The starting design was a nanobody of 118 residues, modelled against the bacterial mRNA interferase MazF.

Target sequence: MSKEQTFCRGDVVLVSFPYVTEPTRTKVRPAVIIQNNVGNRFSPNLIVAAISSQLPRREYPPNLIVRQDSPEAEGTGLDGDSVIQAEVILTVPKTSVVKRLGQFNDVTMRAIDQCVKVSLGL

Starting nanobody: EVQLVESGGGLVQPGGSLTLSCAASGFTISPYINAWYRQAPGKKRELVAGIEKNGDTWYMDSVKGRFTISRDNAKNSVYLQMNSLRAEDTAVYYCAAWLRMDQDPLYWGQGTLVTVSS

Backbone model:
């Protein structure tokens, strides 16, 4: 039985995918919770945007680059220069969260919000 | 030649303990994320525990409180201390290493068998 965890919008989480038919079942991935806090409280699932170590060569509006040495990275637990891929949106079970790594601050979350709006045409 | 080599597997009674070791050669382990995986007969390979570049650790629920992952950079090695072993812990245990959280493991060991007899 899993312990109750409190998840908030802007949390950076490490997610284990529940299965893949390939060795990719061995993967964990960082992601940021973009689900609203009502959903974070009551849903068995989280809606997240993927975080990648592969930075884009050119500006790509749904992406937000977060440099490891920047104020945006403080308190996030990210392991290096990262890109928030607001076009890679996943619904994952709360039980797939291995660890809460940290959290983005409000300023950075507002930037992420803009990337999500671009990605979804809002 | 780049290798991860696991050792320390064996036959143990329920409630017993084992320490698994994973020695890296041909590369330095310290800049890597390290993890232990296991594969039980007839099952898919699953994550067990991980240790991040900064030393932070995490555990899957099935082993939390019973297993401890650690790393000794001076010995270029990763360890898994397994306590309170149960029959369901029977599996081949694999050591893995990768550079960034979102990437596939770059290196895998060949595995060491742990058998917990009921």
């Amino acid at each position: 039985m899993s312990k109750e965890q409190t998840f908030c919008r802007g949390d950076v989480v490490l997610v284990s995918f529940p299965y893949v038919t390939e060795p990719t079942r061995t993967k964990v991935r960082p992601a940021v919770i973009i689900q609203n806090n009502v959903g974070n409280r009551f849903s068995p699932n989280l809606i997240v945007a993927a975080i990648s170590s592969q930075l884009p060569r050119r500006e790509y509006p749904p992406n937000l680059i977060v440099r490891q040495d920047s104020p945006e990275a403080e308190g996030t637990g990210l392991d290096g220069d990262s890109v928030i891929q607001a076009e890679v949106i996943l619904t994952v079970p709360k039980t797939s969260v291995v660890k809460r790594l940290g959290q983005f601050n409000d300023v950075t979350m507002r930037a992420i919000d803009q990337c999500v709006k671009v990605s979804l045409g809002l | 030649e780049v290798q991860l080599v696991e050792s320390g597997g064996g036959l143990v009674q329920p409630g017993g303990s084992l320490t698994l070791s994973c020695a890296a050669s041909g590369f330095t382990i310290s800049p890597y994320i390290n993890a232990w995986y296991r594969q039980a007969p007839g099952k898919k390979r699953e994550l067990v525990a991980g240790i991040e570049k900064n030393g932070d650790t995490w555990y899957m629920d099935s082993v939390k409180g019973r297993f401890t992952i650690s790393r000794d950079n001076a010995k270029n090695s990763v360890y898994l201390q397994m306590n309170s072993l149960r029959a369901e812990d029977t599996a081949v245990y694999y050591c893995a290493a990768w550079l960034r959280m979102d990437q596939d493991p770059l290196y895998w060991g060949q595995g060491t068998l742990v058998t917990v007899s009921s």

Residues are numbered sequentially along each chain, not by an antibody scheme. The nanobody's CDR3 made most of the polar contacts: Arg100 formed a salt bridge with target Asp79, Asp102 and Gln103 hydrogen-bonded to target Ser53, and Asp104 paired with target Lys27. Binder Met101 and the CDR2 residue Trp58 covered a hydrophobic patch around target Leu14, while binder Asp56 paired with target Lys99. Framework residues Tyr37, Lys44 and Met60 also touched MazF.

Each mutant was built on the best design up to that point, called the working design, and compared with it. All structures and effects on binding were computed rather than measured.

Carrying p.Trp58Phe, the nanobody was probably a weaker binder than the starting design. The smaller ring still lay against target Leu14, Val98 and Lys99 but no longer reached Val28, suggesting poorer coverage of the patch. A new salt bridge from binder Glu52 to target Lys99 evidently did not compensate.

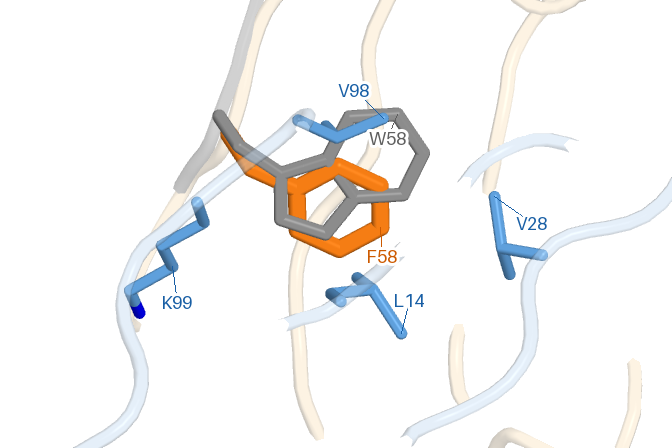
The p.Trp58Phe site, with the old side chain in gray, the new one in orange, and target Leu14, Val28, Val98 and Lys99 in blue. These views use one predicted model apiece and draw its polar contacts as dashes; some don't hold up in repeat predictions, and the text doesn't count them.

Applied to CDR3, p.Asp104Met was predicted to be highly detrimental to binding. Methionine has no charge to offer target Lys27, and the mutant could not be placed reliably on MazF. Loss of the salt bridge was a plausible cause.

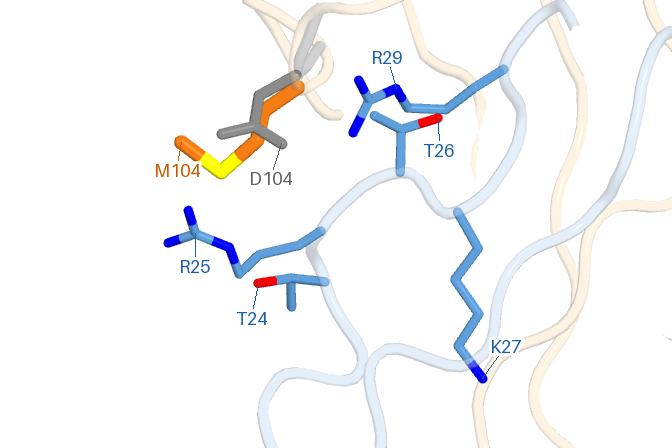
The p.Asp104Met site beside target Arg25, Lys27 and Arg29.

The substitution p.Asp102Lys likely disfavored complex formation strongly. The aspartate had hydrogen-bonded to target Ser52 and Ser53 while resting against Arg29. No dependable complex emerged with lysine, whose long, positive side chain would be expected to disrupt those bonds and repel the arginine.

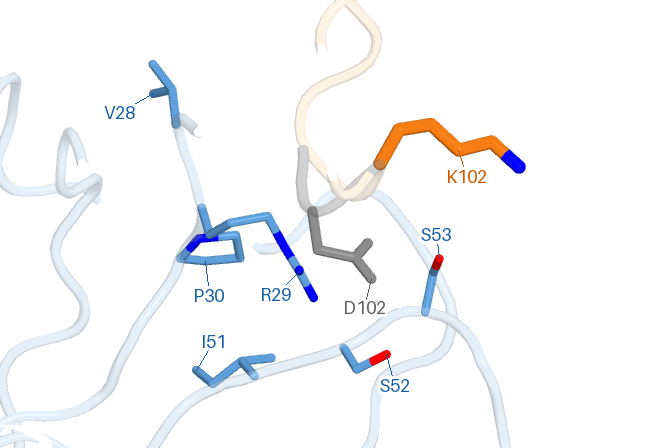
The p.Asp102Lys site with target Arg29, Ser52 and Ser53.

With p.Asp102Trp at the same position, the nanobody was probably a far weaker binder, and its placement was uncertain. Tryptophan is neutral, so charge repulsion could not explain both results. The target serines more likely required a compact hydrogen-bond acceptor.

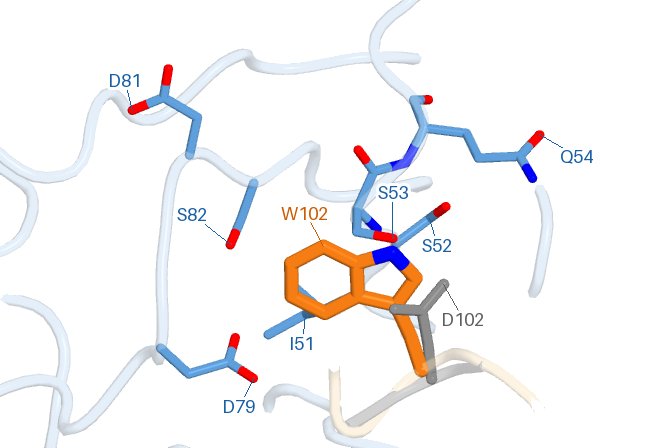
The p.Asp102Trp mutant laid onto the earlier design's pose, near target Ser52, Ser53, Asp79 and Ser82.

In CDR3, p.Met101Phe was predicted to benefit binding. Phenylalanine kept the methionine's contacts with target Leu14, Pro30, Asp79 and Leu101, including the backbone hydrogen bond to Asp79, and binder Glu52 gained a salt bridge to target Lys99. The rigid ring may have filled the site more snugly, although its unchanged partners left the cause unclear. This mutant became the working design.

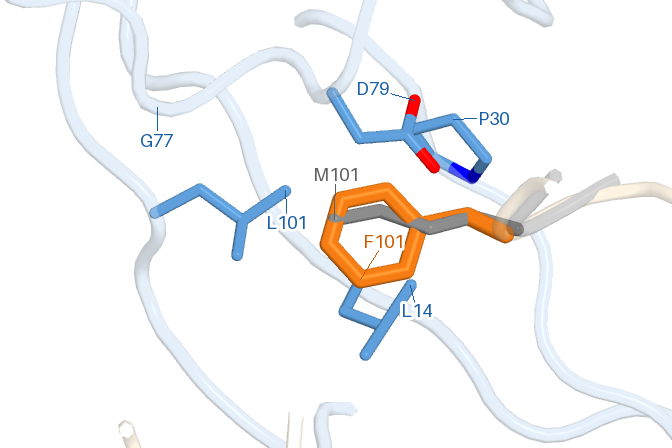
The p.Met101Phe site among target Leu14, Pro30, Asp79 and Leu101.

Together, p.Pro31Ser, p.Leu99Asp and p.Arg100Leu likely disfavored complex formation severely, and no trustworthy arrangement was found. Binder Pro31, in CDR1, had made no lasting contact, and Leu99 had only grazed target Asp79. Arg100, however, had paired with that aspartate and hydrogen-bonded to target Gly80, Asp81 and Ser82. Removing a positive charge and adding a negative one beside this acidic loop may have been costly, but the individual effects could not be separated.

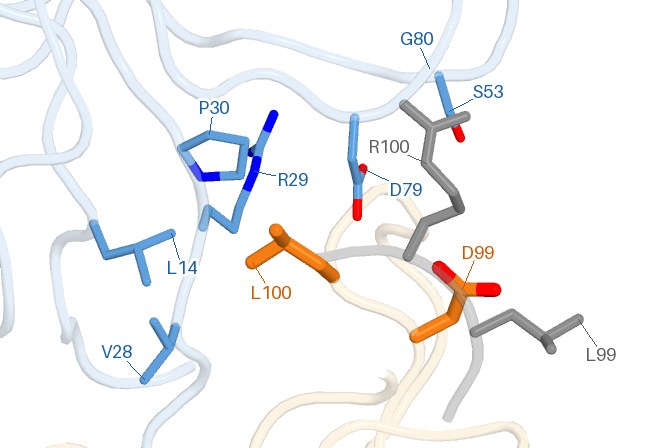
The p.Arg100Leu and p.Leu99Asp sites near target Ser53, Asp79 and Gly80.

Carrying p.Trp58Phe, now alongside Phe101, the nanobody probably bound far more weakly than the working design. Tryptophan had covered target Leu14, Val28, Val98 and Lys99, whereas the mutant had no well-defined position. The larger penalty this time suggested that binder positions 58 and 101, which shared target Leu14, influenced each other.

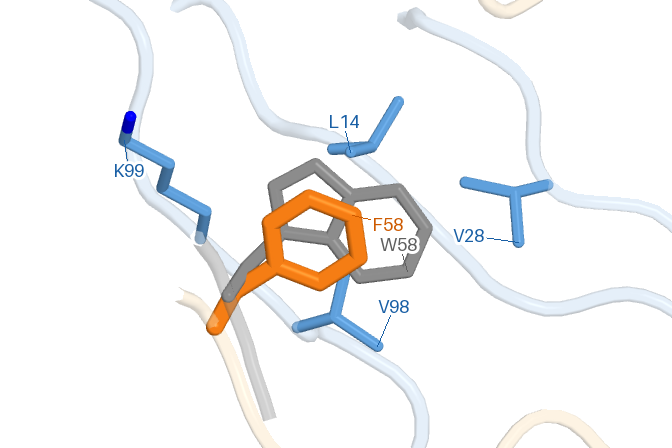
The p.Trp58Phe site facing target Leu14, Val28, Val98 and Lys99.

Applied to CDR2, p.Glu52Leu was predicted to be detrimental to binding. The glutamate's salt bridge to target Lys99 gave way to a glancing contact with target Leu101, apparently a poor exchange in this setting.

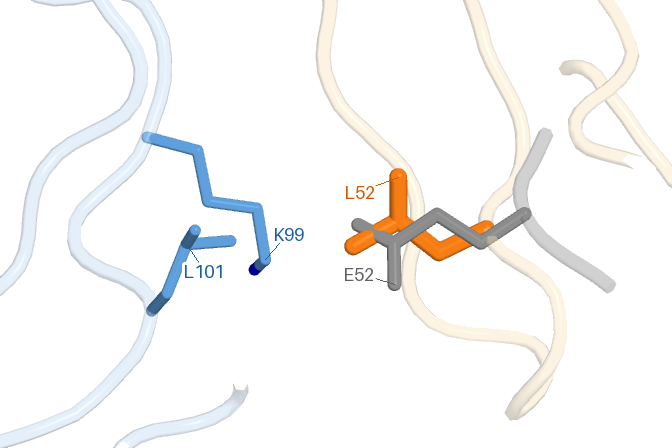
The p.Glu52Leu site beside target Lys99 and Leu101.

The combination of p.Glu52Leu, p.Trp58Phe and p.Phe101Met likely favored complex formation. Leu52 brushed target Leu14 and Leu101, Phe58 lay against target Leu14, Val28 and Val98, and the restored Met101 added target Leu78 to that position's contacts. Target Lys99 lost its salt bridges to binder residues 52 and 56, instead resting against Asp56 and hydrogen-bonding to the backbone of Thr57.

This mutant differed from the first p.Trp58Phe mutant only by Leu52. Leucine was therefore predicted to help alongside Phe58 and Met101, although it had hurt alongside Trp58 and Phe101. The three side chains seemed to fit the hydrophobic patch as a unit, and all were carried into the new working design.

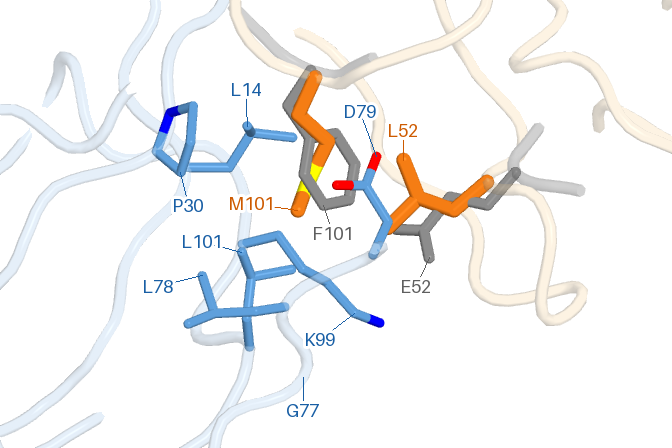
The p.Phe101Met and p.Glu52Leu sites with target Leu14, Leu78, Asp79, Lys99 and Leu101.

Bearing p.Arg100Ser, p.Gln103Gly and p.Asp104Tyr, the nanobody was probably a much weaker binder. These CDR3 substitutions removed the side chains that had formed salt bridges with target Asp79 and Lys27 and a hydrogen bond with Ser53. No reliable complex was obtained, and no single substitution could be blamed.

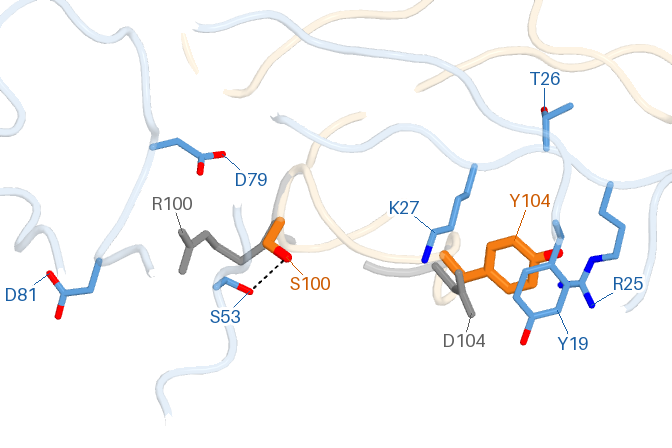
The p.Arg100Ser and p.Asp104Tyr sites with target Tyr19, Lys27, Ser53 and Asp79.

Applied together, p.Ile33Asn, p.Arg100Leu and p.Gln103Leu were predicted to impair binding greatly. Asn33 in CDR1 gained a hydrogen bond to target Asp79. Leu100, though still against target Ser53 and Asp79, lacked all the arginine's polar bonds, and Leu103 merely skimmed Ser53. Binder Asp102 also lost hydrogen bonds to target Lys27 and Ser52. The new bond apparently could not replace this network.

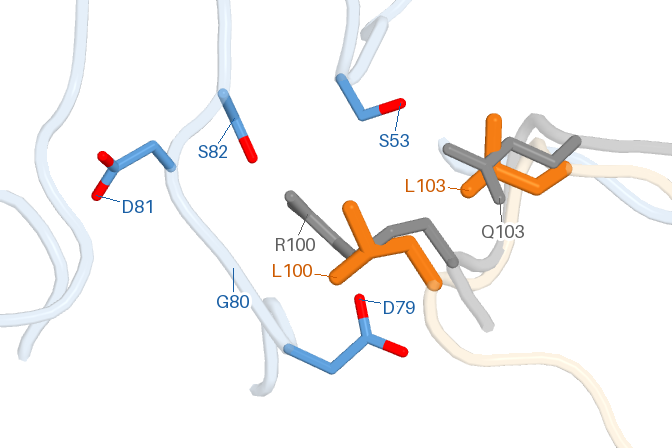
The p.Arg100Leu and p.Gln103Leu sites near target Ser53, Asp79 and Ser82.

On its own, p.Gln103Ile likely disfavored complex formation. Isoleucine could not keep the hydrogen bond to target Ser53 and made only slight contact there and at Gln54. Binder Asp102 and Asp104 also lost their bonds to target Lys27, suggesting that the branched, nonpolar residue unsettled its neighbors.

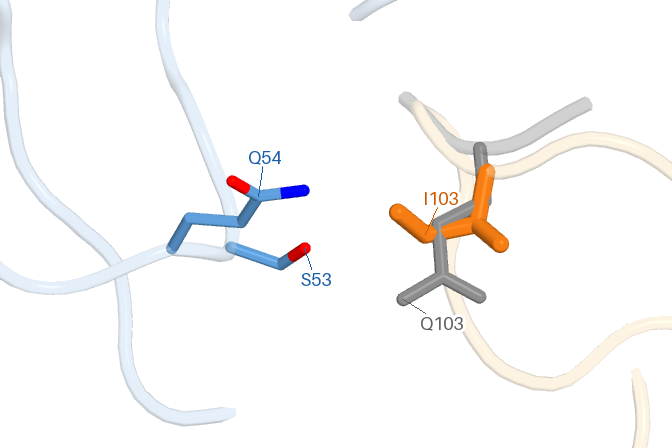
The p.Gln103Ile site beside target Ser53 and Gln54.

Carrying p.Asp102His, the nanobody probably bound far more weakly than the working design, and it found no convincing position on MazF. Histidine can form hydrogen bonds, but its ring presumably could not reproduce the fit of a small carboxylate against target Ser52 and Ser53.

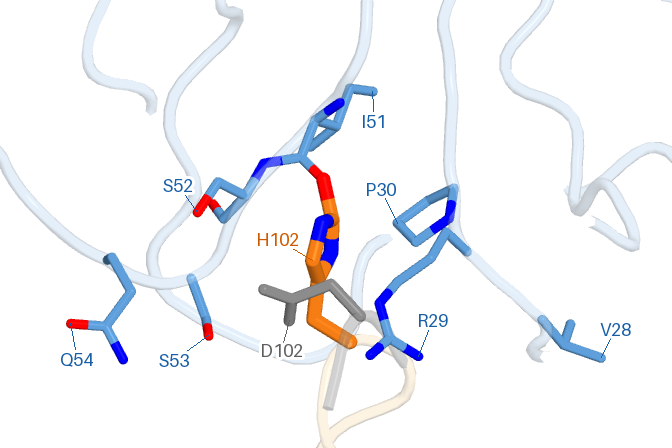
The p.Asp102His site with target Arg29, Ser52 and Ser53.

In CDR2, p.Phe58Met was predicted to be very detrimental to binding. Methionine touched target Leu14 and Lys99 but gave up Val28 and Val98. Binder Asp56, Met60 and Met101 also lost contact with target Lys99, Val98 and Leu78, respectively. A flexible hydrophobic chain seemed unable to support the surrounding packing as a flat ring had.

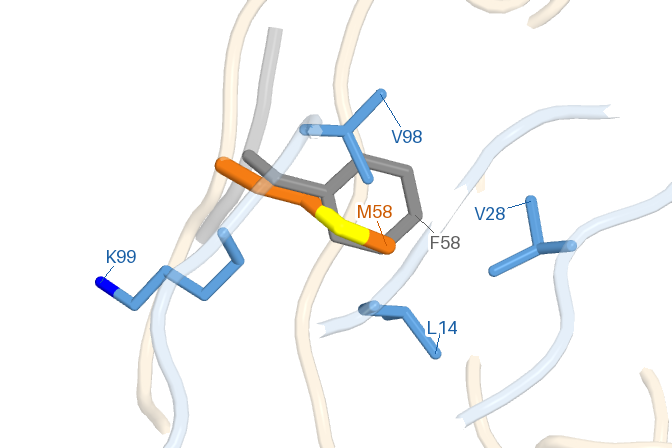
The p.Phe58Met site facing target Leu14, Val28, Val98 and Lys99.

The substitution p.Phe58Tyr likely left complex formation essentially unaffected. Tyrosine covered target Leu14, Val28 and Val98 just as phenylalanine had, consistent with the ring doing the work and the hydroxyl being tolerated. The working design kept Phe58.

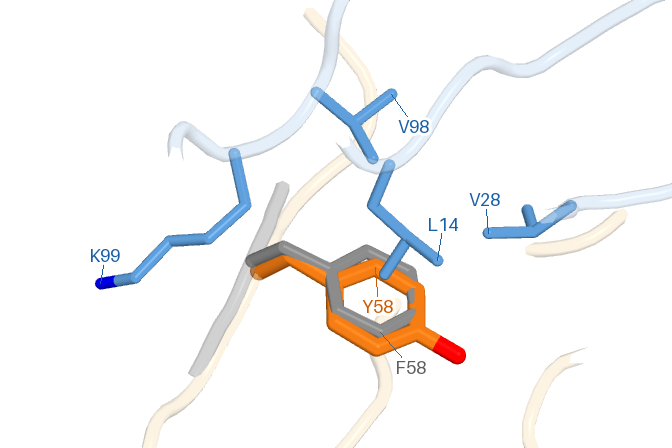
The p.Phe58Tyr site facing target Leu14, Val28, Val98 and Lys99.

With p.Arg100His, the nanobody was probably a far weaker binder. Histidine retained only the contact with target Ser53, and binder Met101 lost its backbone bond to target Asp79 and its contact with Leu78. New contacts from binder Lys44, Arg45 and Lys53 did not make up the difference. This single substitution suggested that the acidic loop required arginine's reach and charge.

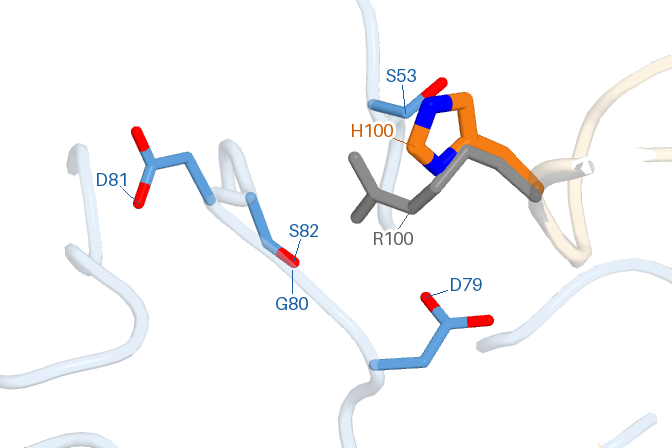
The p.Arg100His site near target Ser53, Asp79, Gly80, Asp81 and Ser82.

Applied to CDR3, p.Trp98Gln was predicted to be beneficial for binding. Tryptophan had scarcely reached target Val28, and glutamine made no persistent contact. Elsewhere, binder Leu47 settled against target Val28, and binder Lys53 met target Asp79 and hydrogen-bonded to its backbone, while Met101 lost packing against target Pro30, Leu78 and Asp79. The benefit was presumably indirect, with removal of a bulky ring letting the surfaces adjust. The substitution was kept.

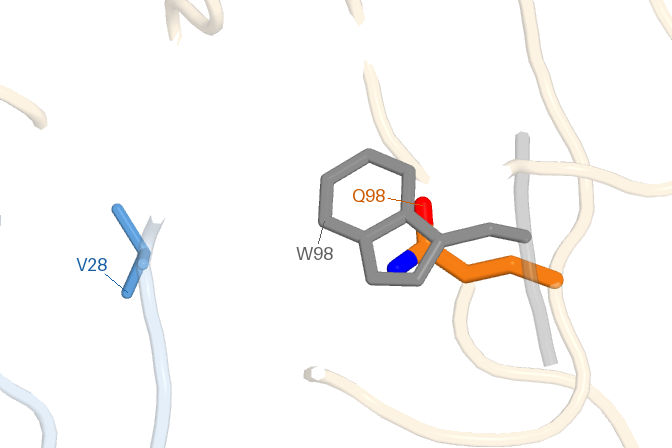
The p.Trp98Gln site near target Val28.

This mutant was the best design overall. It differed from the start by p.Glu52Leu, p.Trp58Phe and p.Trp98Gln, had a confidently modelled interface, and was predicted to bind far better.

Final nanobody: EVQLVESGGGLVQPGGSLTLSCAASGFTISPYINAWYRQAPGKKRELVAGILKNGDTFYMDSVKGRFTISRDNAKNSVYLQMNSLRAEDTAVYYCAAQLRMDQDPLYWGQGTLVTVSS

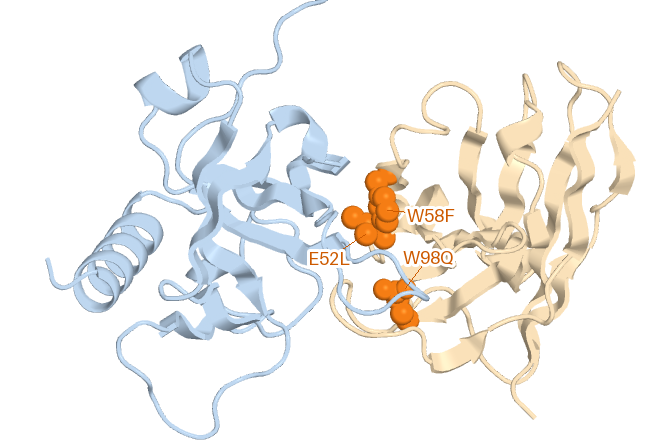
The whole final complex, with MazF in pale blue, the nanobody in pale orange, and side chains that differ from the start as orange spheres.

Against MazF, the predictions favored a polar CDR3 beside a closely fitted hydrophobic group. The polar part called for arginine at binder position 100 to engage the target's Asp79 loop, aspartate at 102 and glutamine at 103 to bond with target Ser53, and aspartate at 104 to meet a basic target residue (Lys27 earlier, Arg25 in the final complex). Every replacement tried at these positions was disfavored, alone or in combination, so lost charges, added bulk and nonpolar side chains were the changes to avoid there.

Over target Leu14, Val28 and Val98, the predictions favored an aromatic ring at binder position 58 over methionine. Phenylalanine or tyrosine served best when accompanied by Leu52 and Met101, so these positions needed to be chosen together. At binder position 98, which hardly met the target, glutamine was favored over the bulkier tryptophan.